Editing an antibody against an E. coli tail fiber assembly protein

The target, a tail fiber assembly protein from Escherichia coli, or possibly one domain of it: ENAWHLMEDHRGKTVWRLESGSALLITEPGPLPENVTEIKPDGEFCRWDGSSWFKDEAAEQAYRVSEAENKKRELIQEATNTINILQDAVDLNMATDDESALLPLWKKYRVLLNRTDTGNAPDIVWPESPSPDHHAG

The starting antibody Fv, with heavy and light variable domains: VH: EVQLLESGGGLVQPGGSLRLSCAASGFLFRFKDLMWVRQAPGKGLEWVSGIDFLDGDTVYADSVKGRFTISRDNSKNTLYLQMNSLRAEDTAVYYCAYLREYEDGGKTAKIWGQGTMVTVSS VL: DIQMTQSPSTLSASVGDRVTITCRASQSISDDLAWYQQKPGKAPKLLIYKADYLKSGVPSRFSGSGSGTEFTLTISSLQPDDFATYYCQQSDSGYTFGQGTKVEIK

This is the structural model for those sequences.
Amino acid sequence: ENAWHLMEDHRGKTVWRLESGSALLITEPGPLPENVTEIKPDGEFCRWDGSSWFKDEAAEQAYRVSEAENKKRELIQEATNTINILQDAVDLNMATDDESALLPLWKKYRVLLNRTDTGNAPDIVWPESPSPDHHAG
Amino acid sequence: EVQLLESGGGLVQPGGSLRLSCAASGFLFRFKDLMWVRQAPGKGLEWVSGIDFLDGDTVYADSVKGRFTISRDNSKNTLYLQMNSLRAEDTAVYYCAYLREYEDGGKTAKIWGQGTMVTVSS
Amino acid sequence: DIQMTQSPSTLSASVGDRVTITCRASQSISDDLAWYQQKPGKAPKLLIYKADYLKSGVPSRFSGSGSGTEFTLTISSLQPDDFATYYCQQSDSGYTFGQGTKVEIK
């Protein structure tokens, strides 16, 4: 029996890292790494229990809350930029009637955004930005 | 829903002209800086021109200066690109985009249109 | 125009690899740099803005770093959805793009 018949060859297999559930393509001959499984996790946020994947509900919830917080931050940044532009136009007597009417609506929108509770992600009722139909015409 | 829709592309001879339009809806068009970006088949993205919302100041890439004119009509929520003296190297898909400015400078394209194809064929 | 040079132009990688793409500006652009992902037939998608802020909805395996003239986009563990072309863009003077980096299957 020659030595090349004894070498494991898993090249081309997709395996999953035990720590993260992330996929890894095997590109080198030899035995599989110790920290992988050939068992695909059923979706995201799975944790390995030594023999199977199970859903990590706390990790999923933390991720959903973090994503909602990022969205809230981005929406508040956009609202603040819009308010600053409208406020400058009003302060300089350069605002159109439509712009003057929009300013308080955008301020209300930002107040509602700040009050939005992201802890119930993904079940969040986001306030709607002031109507684009007002400007689309 | 926010939308940008480009139109006006087509086949044109070298030296010819085209006018592209980008119709916008679903956002405060009047308060957005806007730009045109193009992509030749199989090639990378190339910035073409930008226009600010405040004064309507324009900026152009060196490759199109003197030939292309960007403009906007806030009453129609429409961005335009007038392209004159077209060359074969202007062949590309043309995208419009609106820009978001960060409080300490810098701008990124937040929303892109689907693009309109311009072919300049000798 | 400010020249934006990406390296590499093409990168072959396998699922699970760490991928690093660099972008160099011909003059300082502070942190006025964005990274975009584009798949064939689609408009570009913003990933990173202001050099290192992750756009909401973008997976946390993406990260950006750098300031001045040197910038890096990193994908910590490449996934099948990440095979695409990546562009940097400066917004300090004009809005010029790098030439792109195609990330493809090894």
């Amino acid at each position: 029996e020659n030595a090349w018949h004894l070498m494991e060859d898993h090249r081309g297999k997709t395996v999953w890292r035990l720590e993260s559930g992330s996929a890894l393509l095997i590109t080198e001959p030899g035995p599989l790494p110790e920290n992988v499984t050939e068992i695909k996790p059923d979706g995201e946020f799975c944790r390995w229990d030594g023999s199977s994947w199970f859903k990590d509900e706390a990790a999923e919830q933390a991720y959903r809350v973090s994503e909602a917080e990022n969205k809230k931050r981005e929406l508040i940044q956009e609202a603040t930029n819009t308010i600053n532009i409208l406020q400058d136009a009003v302060d300089l007597n350069m605002a159109t009637d439509d712009e003057s009417a929009l300013l308080p609506l955008w301020k209300k929108y930002r107040v509602l955004l700040n009050r939005t509770d992201t802890g119930n992600a993904p079940d969040i009722v986001w306030p709607e930005s002031p109507s684009p139909d007002h400007h689309a015409g | 829903e926010v939308q940008l829709l480009e139109s006006g592309g087509g086949l044109v001879q070298p030296g010819g002209s085209l006018r592209l339009s980008c119709a916008a809806s679903g956002f405060l068009f009047r308060f957005k800086d806007l730009m045109w970006v193009r992509q030749a088949p199989g090639k990378g993205l190339e910035w073409v021109s930008g226009i600010d919302f405040l004064d309507g100041d324009t900026v152009y890439a060196d490759s199109v200066k003197g030939r292309f004119t960007i403009s906007r009509d806030n009453s129609k929520n429409t961005l335009y690109l007038q392209m004159n003296s077209l060359r074969a190297e202007d062949t590309a898909v043309y995208y419009c985009a609106y820009l978001r400015e960060y409080e300490d400078g810098g701008k990124t394209a937040k929303i892109w249109g689907q693009g309109t194809m311009v072919t300049v064929s000798s | 125009d400010i020249q934006m040079t990406q390296s590499p132009s093409t990168l072959s990688a396998s699922v699970g690899d760490r991928v690093t793409i660099t972008c160099r500006a011909s003059q300082s652009i502070s942190d006025d740099l964005a990274w975009y992902q584009q798949k064939p037939g689609k408009a570009p998608k913003l990933l990173i803005y202001k050099a290192d802020y992750l756009k909401s909805g973008v997976p946390s395996r993406f990260s950006g770093s750098g300031s001045g003239t040197e910038f890096t986009l990193t994908i910590s563990s490449l996934q099948p959805d990440d095979f695409a072309t990546y562009y940097c863009q400066q917004s300090d003077s004009g809005y010029t793009f790098g030439q792109g980096t195609k990330v493809e299957i090894k």

The site is largely helical. Heavy-chain loops meet a greasy patch at target Ile85, Leu86 and Trp106, along with the acidic Glu78 and Glu99. The light chain reaches target Glu67, Asn70 and Glu74, and strand residues Arg17, Ala23 and Leu25. Numbering runs sequentially along each chain.

Plausible as they may seem, all structures and binding effects here are computed, not measured. Each round edits the baseline, the best design so far, and is compared with it.

What happens with heavy E101S, at a glutamate that only grazes target Asn81? Computed binding stays about level. Serine grazes the same residue, while heavy Arg100 gains a salt bridge to target Glu78. The glutamate's charge probably contributes little, and the baseline stands.

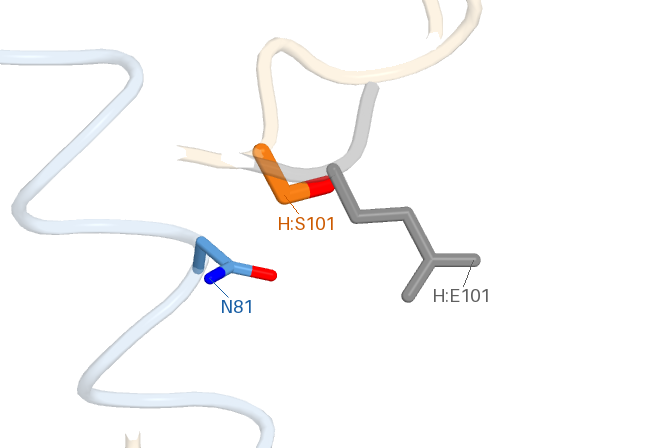
Heavy E101S beside target Asn81, with the old side chain gray, the new one orange and the target blue. Each close-up shows one of several predicted models, with close polar atoms joined by dashes; the text goes by what most predictions agree on, which may be fewer bonds.

How does heavy F27W + light S56T fare, given that Phe27 has no steady target contact, while Ser56 rests on target Asn70 and hydrogen-bonds to Glu74 through its backbone? The pair is predicted to bind far worse and is dropped. The complex cannot be placed reliably. A larger ring might disturb the heavy loop, or threonine's methyl might crowd the light contact, but neither edit is isolated.

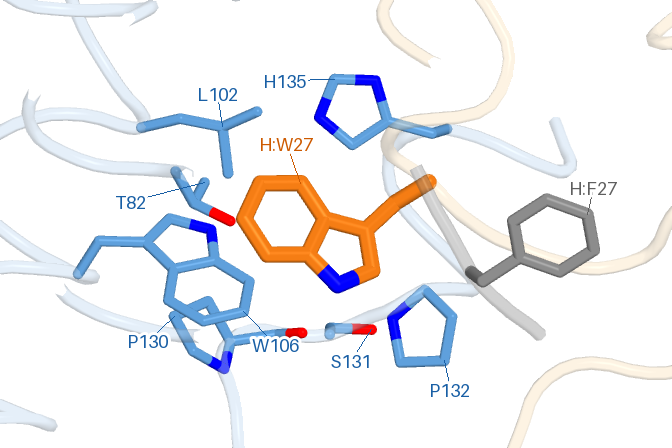
Heavy F27W, laid onto the earlier design's pose, with target Leu102, Trp106, Pro132 and their neighbors.

Does heavy E103D matter, shortening a glutamate that has no lasting hold on the target? Predicted binding hardly moves. Aspartate settles against target Gln77, and the bridge from heavy Arg100 to target Glu78 appears again. Added contacts need not bring an advantage, and the baseline keeps its glutamate.

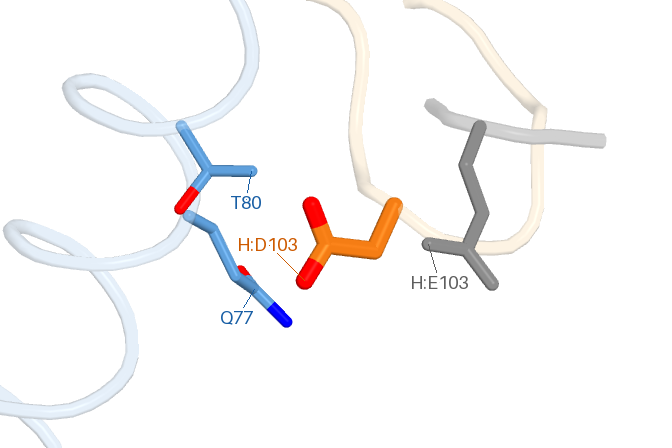
Heavy E103D with target Gln77 and Thr80.

What follows from heavy F31M, replacing a ring that lies against target Ile85, Leu86 and Glu99? The design is predicted to bind about as well, so Phe31 stays. Methionine keeps Ile85 and Leu86 and trades Glu99 for Thr82. This patch seems to accept a nonpolar side chain without requiring an aromatic one.

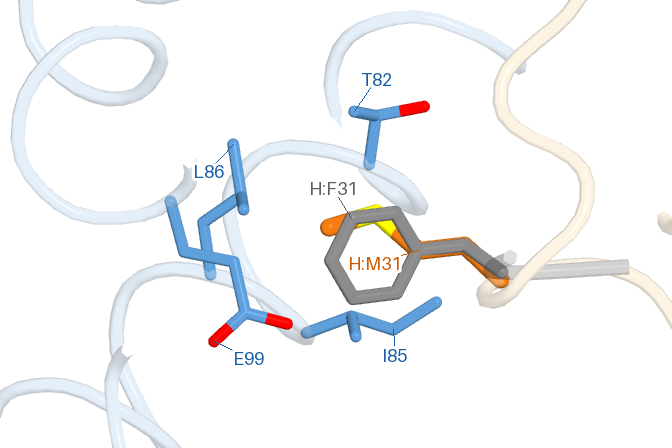
Heavy F31M among target Thr82, Ile85, Leu86 and Glu99.

Lys110 of the heavy chain forms a salt bridge with target Glu78, so what does K110R do? It leaves computed binding essentially unchanged and is not kept. Arginine preserves the bridge, and heavy Arg100 also pairs with Glu78. Either positive side chain appears to suit this acid.

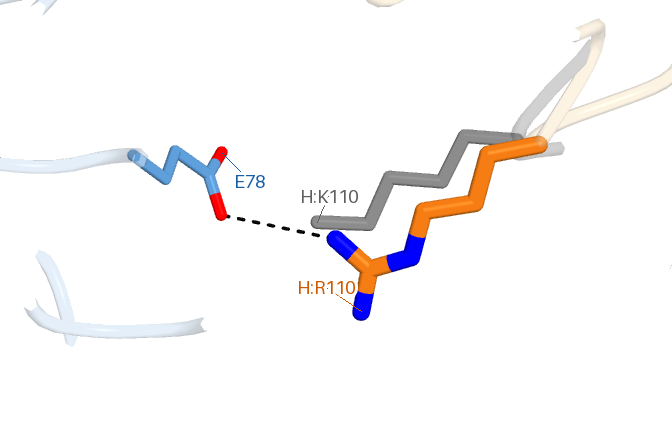
Heavy K110R with target Glu78.

And heavy L28M, where leucine leans on target Trp106? Again, no real change is predicted, and the baseline holds. Methionine touches the same tryptophan, presumably offering a similar greasy surface to its ring.

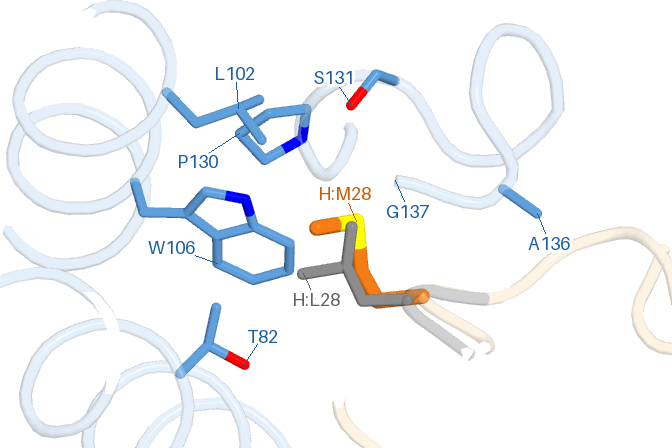
Heavy L28M with target Leu102, Trp106 and surrounding residues.

What if that leucine against target Trp106 becomes aromatic, through heavy L28Y? Computed binding remains close to the baseline's. Tyrosine reaches target Leu102, Trp106 and Pro132 and hydrogen-bonds to the Ser131 backbone. Heavy Arg100, heavy Tyr102 and light Ser56 also gain contacts, while heavy Phe31 loses target Glu99. The contacts do not explain why this broader footprint brings no gain, and Leu28 stays.

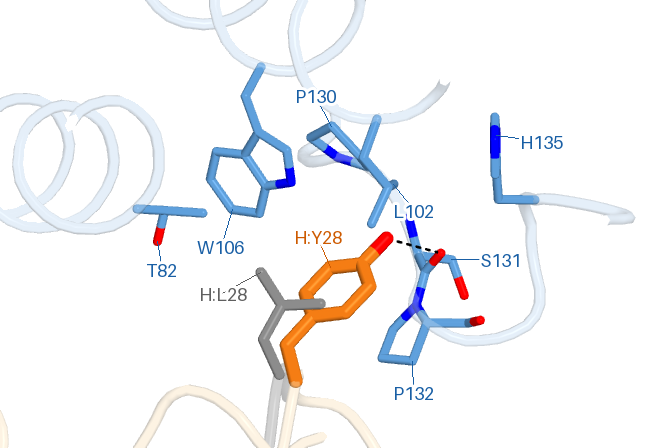
Heavy L28Y with target Leu102, Trp106, Ser131, Pro132 and nearby residues.

Where does heavy G26N + F53M lead, when Gly26 brushes target Pro132 and Phe53 sits against target Ile85? Computed binding goes down sharply, and the pair is discarded. No dependable arrangement of the complex emerges. Glycine permits backbone shapes that other residues find costly, so the loop may be strained, though the change at position 53 could also contribute.

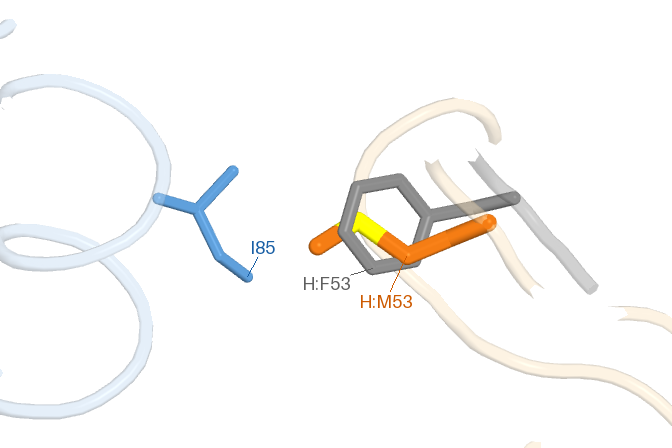
Heavy F53M beside target Ile85.

How about heavy R30G + F31L, which alters an arginine salt-bridged to target Glu99 and the ring touching target Ile85, Leu86 and Glu99? Together they are predicted to diminish binding greatly, so the baseline remains. The binding position becomes too uncertain to read contacts from. Glycine removes the charge and may loosen the loop, but this round cannot separate the edits.

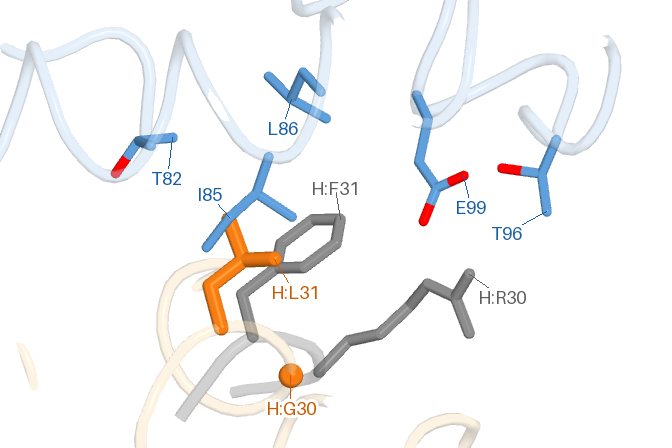
Heavy R30G + F31L with target Thr82, Ile85, Leu86, Thr96 and Glu99.

What comes of heavy Y102W, at a tyrosine with no consistent target contact? It is predicted to boost binding, and Trp102 enters the baseline. The tryptophan lies against target Glu74. Its larger ring plausibly reaches surface that tyrosine misses, since even a charged glutamate has a carbon stem to rest on.

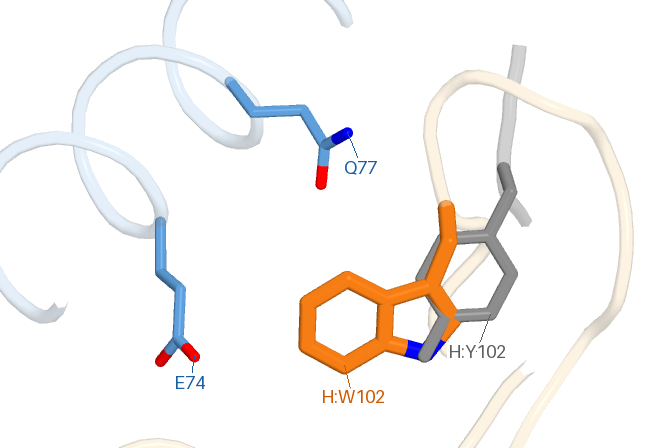
Heavy Y102W with target Glu74 and Gln77.

What does heavy R30N do, given that Arg30 now both lies against target Glu99 and forms a salt bridge with it? Computed binding is little affected, and the edit is set aside. Asparagine only skims Glu99. Light Ser56 gains contact with target Lys71, while light Gln79 loses a hydrogen bond to the target Ala23 backbone. The bridge appears dispensable, so its loss alone is unlikely to explain the R30G + F31L result.

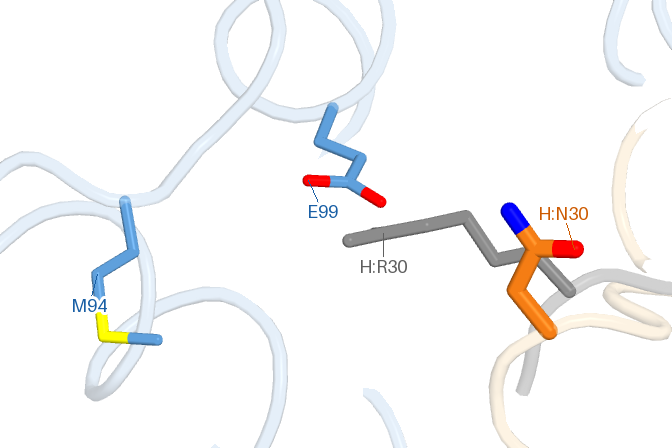
Heavy R30N with target Met94 and Glu99.

In this baseline, heavy Phe31 touches target Ile85, Leu86 and Glu99, and heavy Glu103 touches and hydrogen-bonds to target Gln77. What is the effect of heavy F31L + E103D? The design is predicted to bind better and becomes the baseline, with Trp102 retained. Leucine keeps Ile85 and Leu86 but leaves Glu99, and aspartate preserves both Gln77 interactions. Heavy Arg100 and Lys110 now nestle against target Glu78, suggesting a closer fit. E103D alone made little difference before Trp102, and F31L appeared in a much poorer pair, so context may matter and neither edit earns sole credit.

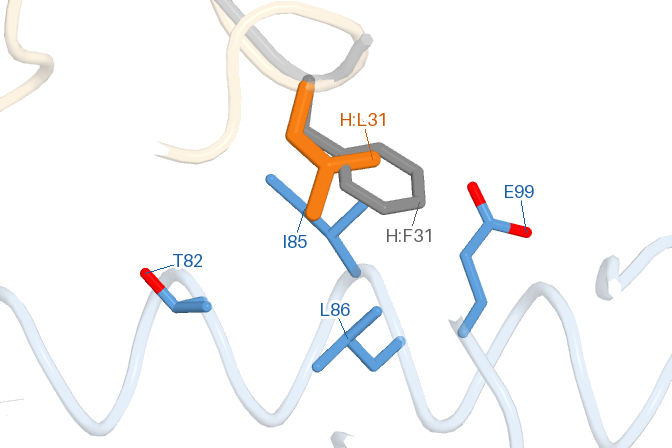
Heavy F31L with target Thr82, Ile85, Leu86 and Glu99.

What about heavy G26L, at the glycine that lightly touches target Pro132? A steep fall in binding is predicted, and Gly26 stays. Leucine finds no steady partner. Heavy Phe27 moves against target Leu102, heavy Leu28 loses target Trp106 and Pro132, and heavy Arg100 loses its hydrogen bond to target Gln77. The loop probably needs glycine to hold its shape, which would also fit the earlier pair containing G26N.

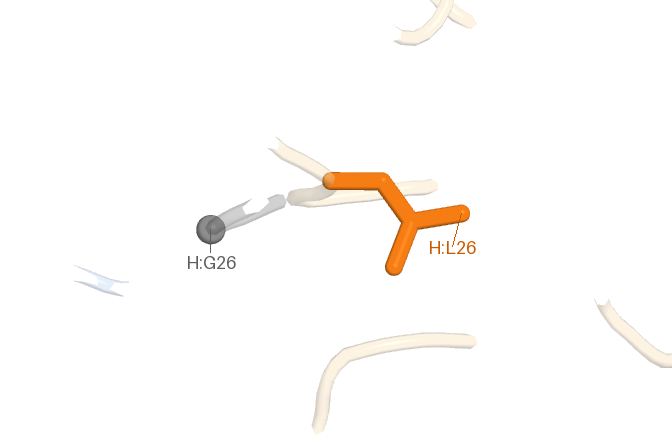
Heavy G26L, with no target residue close enough to be drawn.

How does heavy R30W + D103T compare, replacing the arginine bridged to target Glu99 and the aspartate that touches and hydrogen-bonds to target Gln77? This variant is predicted to bind much worse and is not adopted. Tryptophan meets target Leu102 instead of Glu99, and threonine touches Gln77 without the hydrogen bond. Heavy Arg100 and Lys110 lose their close fit against target Glu78, and light Gln79 loses its bond to target Ala23. Since asparagine is tolerated at position 30, the new bulk or the change at 103 seems a likelier cause than the missing bridge alone.

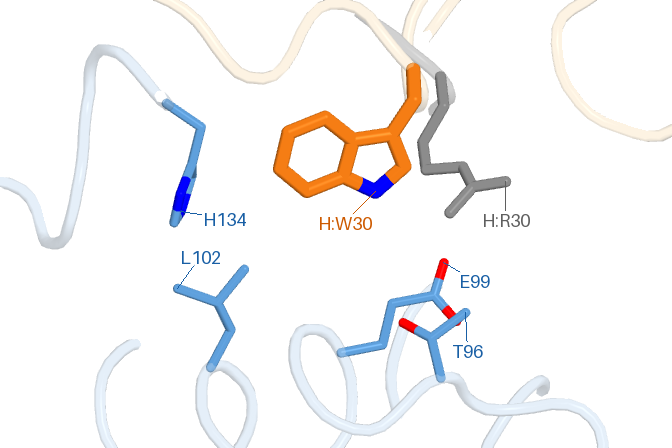
Heavy R30W with target Thr96, Glu99, Leu102 and His134.

What happens with heavy F53N + E101Q, where Phe53 rests on target Ile85 and Glu101 now hydrogen-bonds through its backbone to target Asn81? Computed binding is about the same, and the baseline is retained. Asparagine keeps only faint contact with Ile85, while glutamine preserves the backbone bond, which needs no particular side chain. Heavy Arg100 gains contact with target Glu74 but loses its Gln77 bond, and light Gln79 loses its bond to target Ala23. Neither original side chain looks essential, although the edits could offset each other.

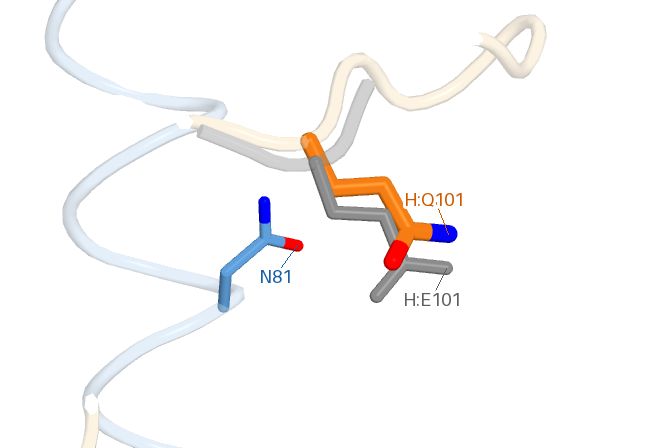
Heavy E101Q beside target Asn81.

The best design overall carries heavy F31L + Y102W + E103D: VH: EVQLLESGGGLVQPGGSLRLSCAASGFLFRLKDLMWVRQAPGKGLEWVSGIDFLDGDTVYADSVKGRFTISRDNSKNTLYLQMNSLRAEDTAVYYCAYLREWDDGGKTAKIWGQGTMVTVSS VL: DIQMTQSPSTLSASVGDRVTITCRASQSISDDLAWYQQKPGKAPKLLIYKADYLKSGVPSRFSGSGSGTEFTLTISSLQPDDFATYYCQQSDSGYTFGQGTKVEIK

It is predicted to bind far better than the starting antibody, with moderate confidence in the modelled interface.

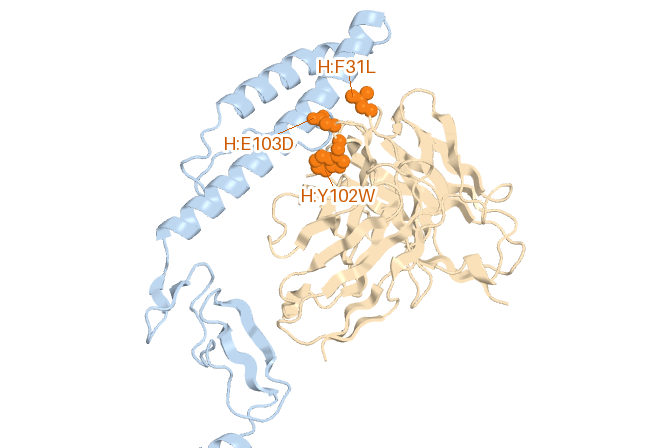
The whole final complex, with the target pale blue, the binder pale orange and side chains that differ from the start as orange spheres.

For this target, the predictions favor a heavy CDR3 fitted along the helix bearing target Glu74, Gln77, Glu78 and Asn81. That means tryptophan at heavy 102 against Glu74, an acid at heavy 103 bonding to Gln77, and positive side chains at heavy 100 and 110 beside Glu78. They also favor nonpolar side chains at heavy 28, for target Trp106, and heavy 31, for target Ile85 and Leu86. Leu31 and Asp103 are supported as a pair, while heavy 53 and 101 appear more forgiving.

The light chain supplies the rest of the modelled interface. Its Lys55 forms a salt bridge with target Glu74, Ser56 and Gly57 bond to the same helix, and framework residues Val15, Gly16, Ser77 and Gln79 hold the target strands, largely through hydrogen bonds. These positions are mostly untested.

The predictions argue against replacing heavy Gly26. They also urge caution with glycine or tryptophan at heavy 30, tryptophan at heavy 27, methionine at heavy 53, and threonine at heavy 103 or light 56, though each appears only in a pair with much lower computed binding.